# Nanobody changes at the interface with MsrB

The target is peptide methionine sulfoxide reductase MsrB.

Target sequence: MKSKLSFSKTEEEWRAELTSEQYAILREHGTERPFSGALLYENREGEYCCGGCGAPLFPAATKFDAGCGWPSFYQAVPNAIRYLEDRSHGMVRTEIRCAQCDGHLGHVFNDGPMPTGQRYCVNSLSMTFIARDGTATKG

Starting nanobody, numbered sequentially along the chain: EVQLVESGGGLVQPGRSLTLSCAASGFLSSFDLVGWYRQAPGKQRELVAAIFGGEIKYADSVKGRFTISRDNAKNSIYLQMNSLRPEDTALYYCAARYLYTMLFYWGQGTQVTVSS

Co-folded model of the target and the binder:
């Protein structure tokens, strides 16, 4: 029987397991420099998973080139994303986090393409890509 | 609120040139990215050219033919389009992003049609 939630790690455990760059995004809610991400132009079939806990977040089939400087998806895996209001910078945005480990991913907007009209704008550093052959590429 | 207004679109023959202009009603210097995007019939909107952090990025399909520029004094962004091709036919949008917020402000678009 689990005595803790599925992903209940201390910040010390997160720091030991994540690179400093991953930690700055996933745990400290940073935003990576646009056009810098390793997964920005990743186009292989596979799945984008949380870089913290490994939970599936976005199918590669939903990835599109938004030209915004961050990996972008028009649809998430069902129930994979936690949504929060973000009032920083004098504006109202919707923050997205991994529903399993609460890691910060980025933001979602309504200026995306069909079929959903949504643009999940996601830090590459918050994800690991798992190709069809099982090969992992860190974001 | 920021308002972006494009102009300069029209119908032109292949091989000709157009200059698109975008006038911003807000504080253009407040944006870390300004750029031009386009949406062709039946396609998703794509980046054409952007200026960010002192760098310029072009879509591969327009490199060597299109030039983006910015005039902060006139609060305006330009796209010089040379050697136009039928596949450049699209609705062209001016866009701006406030700092690293991932949020884009969009203009209403100006139509460019390249046809013989």

Every structure and outcome here is a computed prediction, unconfirmed by experiment.

## Design 1: p.Phe52Val

The CDR2 change p.Phe52Val is predicted to strengthen binding over the starting nanobody. Both side chains rest against Phe35 in a target loop, so this contact does not need an aromatic ring. The binder's Tyr100 also gains contacts with target Thr31 and Arg33, perhaps because the smaller valine lets that loop sit closer. This design becomes the template, the best so far and the base for further changes.

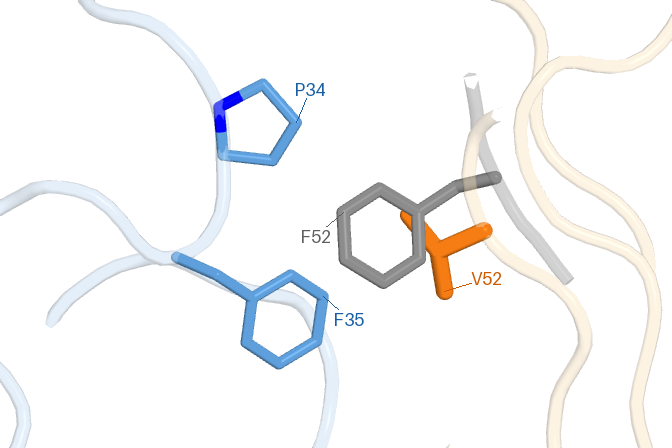
The p.Phe52Val change beside target Pro34 and Phe35, with the old side chain gray, the new one orange and target residues blue. Here and below, any dashes link polar atoms that lie close in one sampled model; some don't hold up in repeat predictions, and the text doesn't count them.

## Design 2: p.Lys57Tyr, p.Tyr100Ile and p.Phe104Glu

Combining p.Lys57Tyr in CDR2 with p.Tyr100Ile and p.Phe104Glu in CDR3 ranks far lower than the template. Beforehand, Lys57 touches target Phe35, Tyr100 lies along target Thr31, Arg33 and Pro34, and Phe104 meets target Cys68. Afterward, the nanobody cannot be placed reliably. Losing two aromatic rings from the interface is a plausible cause, but the changes cannot be separated, and none is kept.

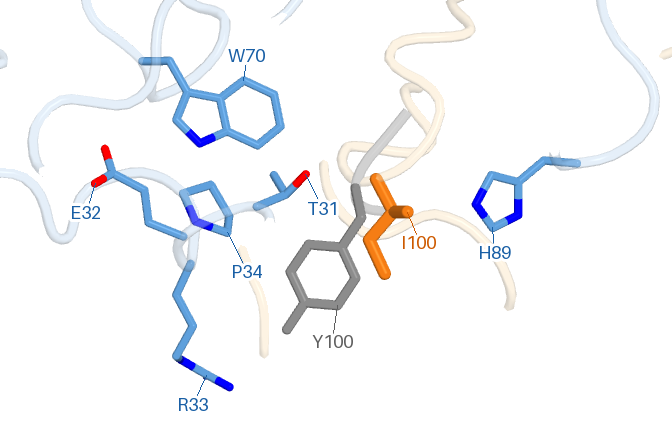
The p.Tyr100Ile change with target Thr31 through Pro34, Trp70 and His89.

## Design 3: p.Gly53Glu, p.Thr101Ser and p.Leu103Met

Computed binding goes up with p.Gly53Glu in CDR2 plus p.Thr101Ser and p.Leu103Met in CDR3. Gly53 has no lasting partner, whereas Glu53 forms a salt bridge with target Arg33. Ser101 keeps threonine's contact with target Met91 and its backbone hydrogen bond to target Arg93. Leu103 touches only target Phe109, while the longer, more flexible methionine also reaches target Met91 and Arg93.

Elsewhere in the binder, Phe104 gains target Arg119, Gln44 loses target Pro113, and Arg97 loses target Pro34. This comparison cannot credit any one change, and all three enter the template.

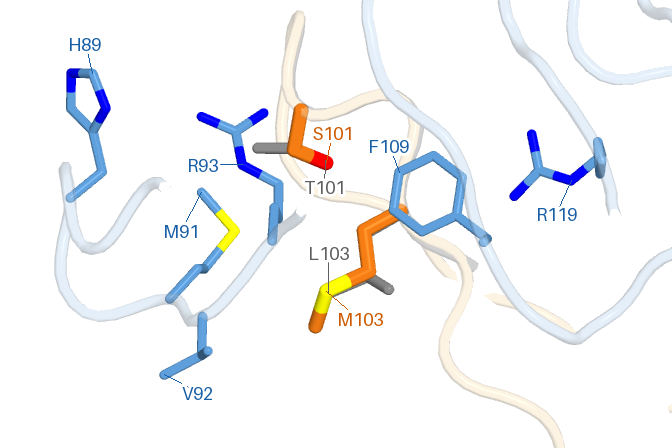
The p.Leu103Met and p.Thr101Ser changes near target Met91, Arg93, Phe109 and Arg119.

## Design 4: p.Ser101Thr

The reversal p.Ser101Thr is computed to be unfavorable. Threonine retains the backbone hydrogen bond and the contact with target Met91, and adds packing against target His89 and Arg93, so lost contacts do not explain the result. Its branched side chain may fit this CDR3 conformation less comfortably. Serine stays, now supported by a direct comparison.

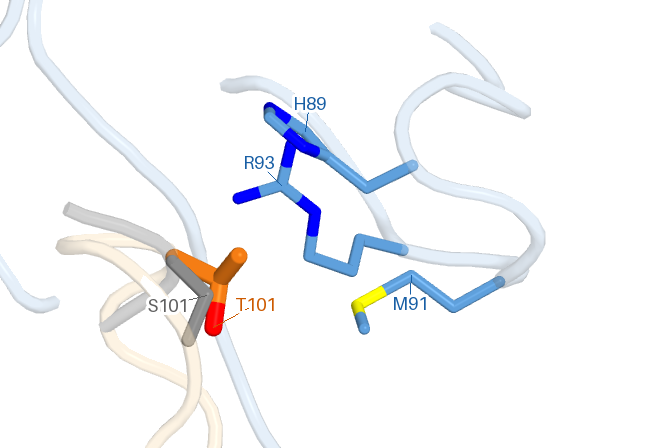
The p.Ser101Thr change among target His89, Met91 and Arg93.

## Design 5: p.Asp32Asn, p.Lys57Arg and p.Leu99Val

The design carrying p.Asp32Asn, p.Lys57Arg and p.Leu99Val, one in each CDR, ranks worse. Asp32 only grazes target Pro34, and the neutral asparagine has no steady partner. Arg57 lies against target Phe35 as lysine does, and neither residue at binder position 99 holds a target contact. The binder's Gln44 regains target Pro113. These contacts offer no clear explanation, and the template is unchanged.

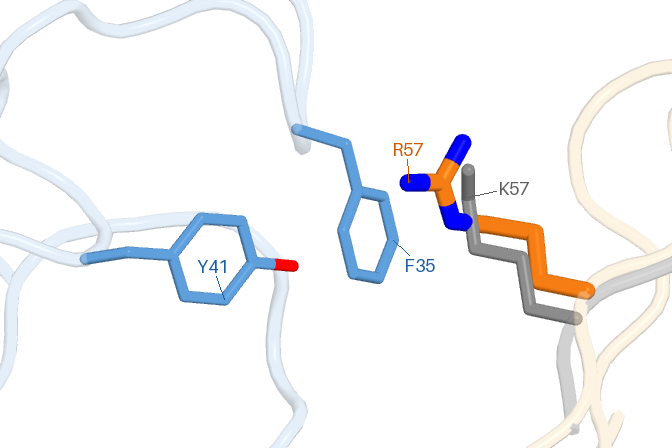
The p.Lys57Arg change beside target Phe35 and Tyr41.

## Design 6: p.Arg97Leu, p.Met103Glu and p.Phe104Leu

Together, the CDR3 changes p.Arg97Leu, p.Met103Glu and p.Phe104Leu are predicted to weaken binding sharply. In the template, Arg97 touches target Trp70 and hydrogen bonds to the backbone of target Cys68. Met103 covers target Met91, Arg93 and Phe109, and Phe104 meets target Cys68 and Arg119.

No trustworthy complex emerges after the changes. Placing a carboxylate against the target's nonpolar Met91 and Phe109 could be costly, though either leucine may share the blame. The set is dropped.

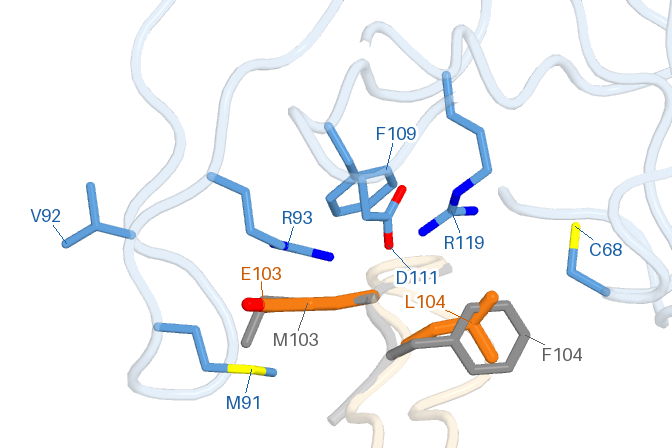
The p.Met103Glu and p.Phe104Leu changes near target Cys68, Met91, Arg93, Phe109 and Arg119.

## Design 7: p.Leu99Val

On its own, p.Leu99Val leaves computed binding about level. Neither side chain at this CDR3 position steadily engages the target, and the only new contact is between binder Glu53 and target Pro34. The drop in design 5 therefore probably comes from its other changes or their combination. The template keeps leucine.

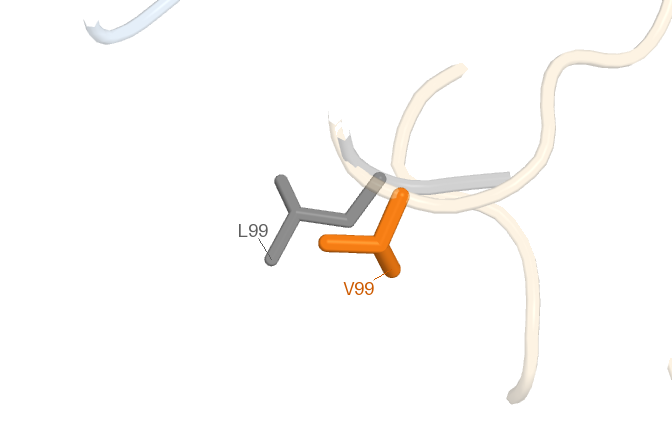
The p.Leu99Val change, with no target residue near enough to draw.

## Design 8: p.Tyr98Asp, p.Met103Leu and p.Phe104Leu

Computed binding goes down steeply with p.Tyr98Asp, p.Met103Leu and p.Phe104Leu in CDR3. The nanobody's placement becomes too uncertain to read new contacts. In the template, Tyr98 has no consistent partner, while Met103 and Phe104 span target Cys68, Met91, Arg93, Phe109 and Arg119.

The starting nanobody docks with Leu103, which casts more suspicion on the new charge at 98 or the missing ring at 104. Designs 2 and 6 also replace Phe104, though never alone. Nothing is carried forward.

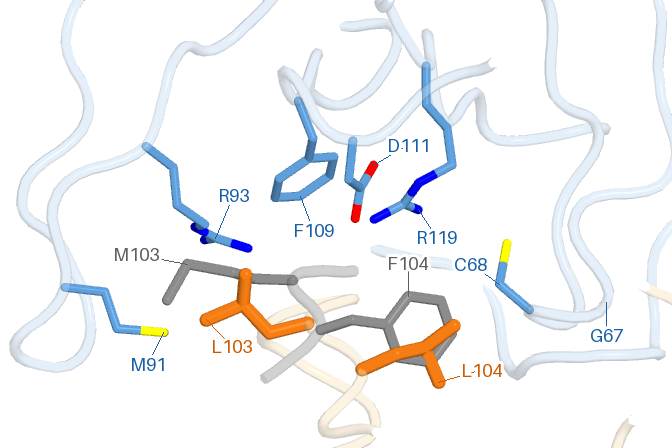
The p.Met103Leu and p.Phe104Leu changes with target Cys68, Met91, Arg93, Phe109 and Arg119.

## Design 9: p.Glu55Lys, p.Lys57Arg and p.Arg97Met

With p.Glu55Lys and p.Lys57Arg in CDR2 and p.Arg97Met in CDR3, the design ranks higher. Binder position 55 reverses charge without acquiring a target contact, and Arg57 preserves the packing against target Phe35. Met97 gives up arginine's hydrogen bond to the target Cys68 backbone but stays against target Trp70. The binder's Gln44 also recovers target Pro113.

An uncharged side chain may be easier to bury beside that tryptophan, although its contribution is not isolated. All three changes join the template.

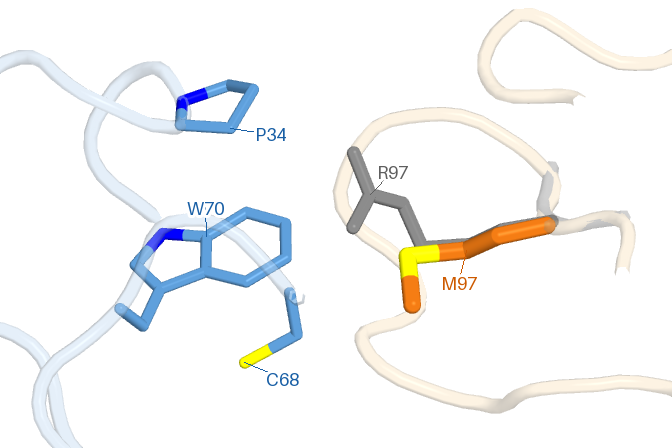
The p.Arg97Met change near target Pro34, Cys68 and Trp70.

## Design 10: p.Met102Trp

The CDR3 change p.Met102Trp is computed to be strongly unfavorable. Met102 nestles between target Trp70 and the target strand residues Gly106, Phe109 and Cys121, with a backbone hydrogen bond to target Arg119. Tryptophan keeps all of this and adds target Thr31 and Asn123.

The surroundings shift, however. Binder Met97 loses target Trp70, and framework Tyr37 leaves target Gly67 to hydrogen bond with the target Ala66 backbone. Binder Leu33 and Gln44 pick up target Cys68 and Met114, respectively. The bulky indole seems to fit only by displacing other parts of the nanobody, so extra contacts need not mean a better fit. Methionine stays.

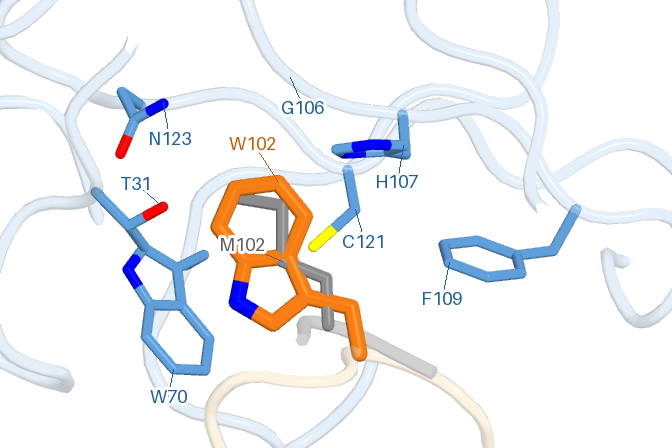
The p.Met102Trp change among target Thr31, Trp70, Gly106, Phe109, Cys121 and Asn123.

## Design 11: p.Arg57Pro

Introducing p.Arg57Pro in CDR2 is predicted to weaken binding. Arginine's long side chain lies against target Phe35, which proline scarcely reaches. Proline also restricts the backbone and removes an amide hydrogen, which may add to the cost. The template retains arginine.

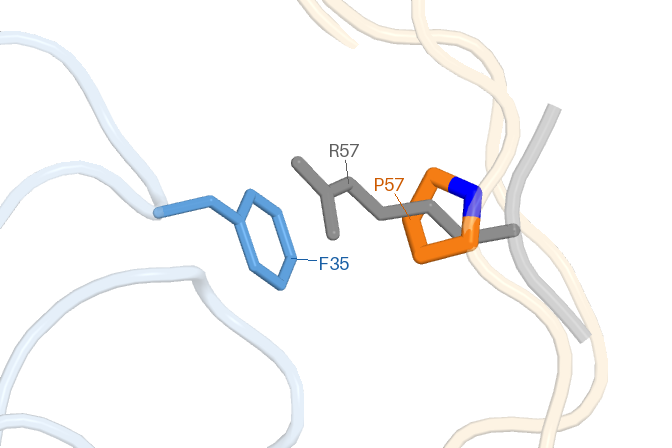
The p.Arg57Pro change beside target Phe35.

## Design 12: p.Val52Ile, p.Tyr98Glu and p.Tyr100Trp

The combination of p.Val52Ile in CDR2 with p.Tyr98Glu and p.Tyr100Trp in CDR3 ranks much worse. Ile52 still meets target Phe35, and binder position 98 only brushes target Met91 either way. Tyr100 covers target Thr31, Arg33 and Pro34 and hydrogen bonds to that arginine, but Trp100 sits against target His89 and Met91 instead.

Binder Leu99 now touches target Trp70, and binder Met102 reaches target Thr31, suggesting a rearranged CDR3. Losing the tyrosine's contacts is a plausible cause, though the other changes may contribute. None is kept.

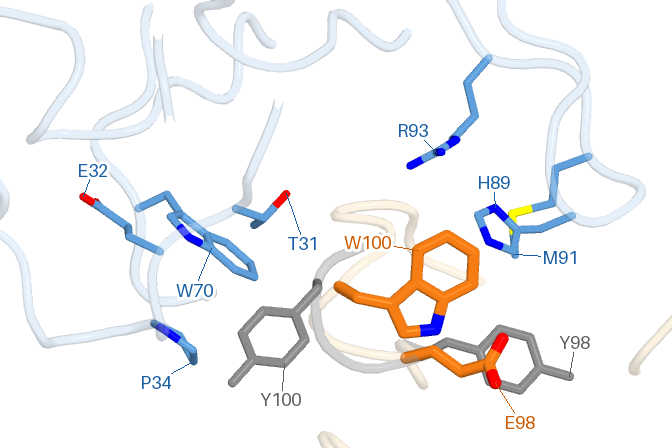
The p.Tyr100Trp and p.Tyr98Glu changes near target Thr31, Pro34, Trp70, His89 and Met91.

## Design 13: p.Glu53Asp

With p.Glu53Asp in CDR2, the design ranks about the same as the template. Aspartate is one methylene shorter, and the salt bridge to target Arg33 fades to a marginal contact. The bridge may contribute little, or a nearby negative charge may be enough. Glutamate remains.

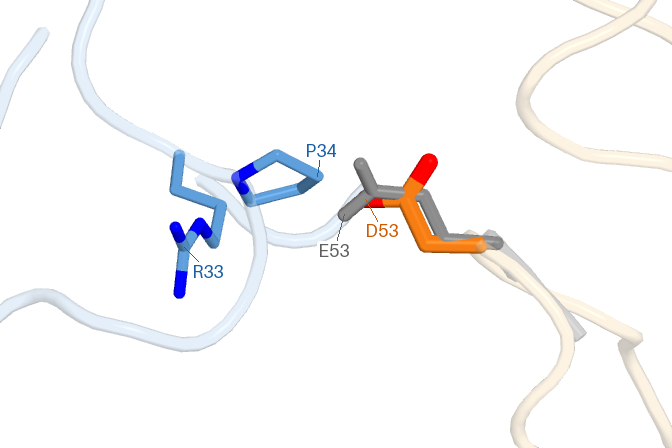
The p.Glu53Asp change beside target Arg33 and Pro34.

## Design 14: p.Arg57Tyr

Predicted binding is essentially unchanged by p.Arg57Tyr. Tyrosine takes over arginine's contact with target Phe35, while binder Met103 loses target Met91. Together with the proline result, this suggests that packing or backbone shape matters more than positive charge at this CDR2 position. The template keeps arginine.

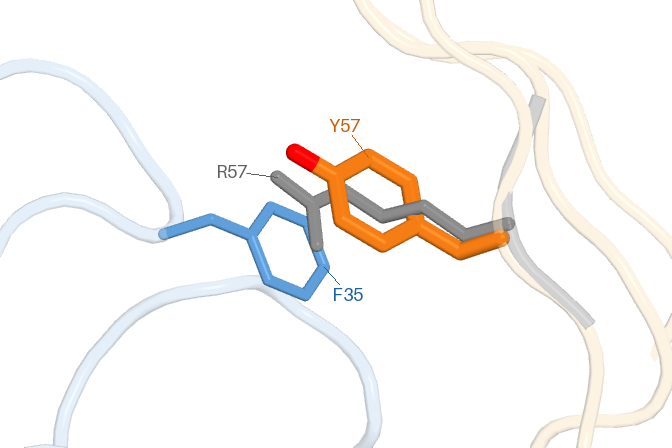
The p.Arg57Tyr change next to target Phe35.

## Design 15: p.Leu33Phe, p.Val52Ala and p.Arg57Lys

Computed binding goes down with p.Leu33Phe in CDR1 plus p.Val52Ala and p.Arg57Lys in CDR2. Leu33 only skims target Cys68, whereas phenylalanine presses against target Gly67 and Cys68. Ala52 still touches target Phe35, but Lys57 trades that contact for a hydrogen bond to target Tyr41.

Framework Tyr37 loses its packing against target Gly67 and bonds to the target Ala66 backbone, while framework Gln44 engages target Met114. This resembles design 10, so added bulk may again shift the binder, though thinner coverage of target Phe35 could also matter. The changes are discarded.

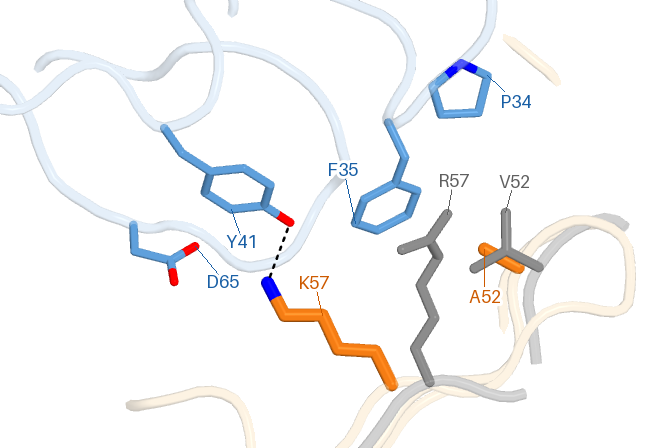
The p.Arg57Lys and p.Val52Ala changes with target Pro34, Phe35, Tyr41 and Asp65.

## The resulting nanobody

Design 9 is the best overall and ranks far higher than the start. It carries p.Phe52Val, p.Gly53Glu, p.Glu55Lys, p.Lys57Arg, p.Arg97Met, p.Thr101Ser and p.Leu103Met, and its interface is confidently predicted.

Final sequence: EVQLVESGGGLVQPGRSLTLSCAASGFLSSFDLVGWYRQAPGKQRELVAAIVEGKIRYADSVKGRFTISRDNAKNSIYLQMNSLRPEDTALYYCAAMYLYSMMFYWGQGTQVTVSS

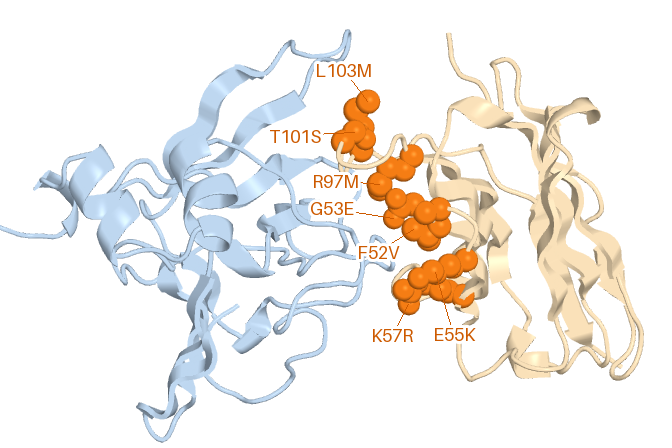
The whole final complex, with the target pale blue, the binder pale orange and side chains that differ from the start as orange spheres.

## What MsrB wants from a binder

The predictions favor a largely nonpolar CDR3 surface built around Met102, whose flexible side chain fits among target Trp70, Gly106, Phe109 and Cys121. Around it, they favor a small serine at 101 and, on evidence from combined changes only, methionines at 97 and 103, tyrosine at 100 and phenylalanine at 104.

In CDR2, they favor covering target Phe35 with a compact valine at 52 and arginine or tyrosine at 57. Either acidic residue serves at 53, near target Arg33. The framework also takes part, with Tyr37 on target Gly67, Gln44 on target Pro113 and Trp106 hydrogen bonded to target Asp111, although no design varies these positions.

The predictions argue against tryptophan at binder position 102, proline at 57, threonine at 101 and phenylalanine at 52. They also disfavor every tested combination that adds an acidic residue to CDR3 while replacing Tyr100 or Phe104.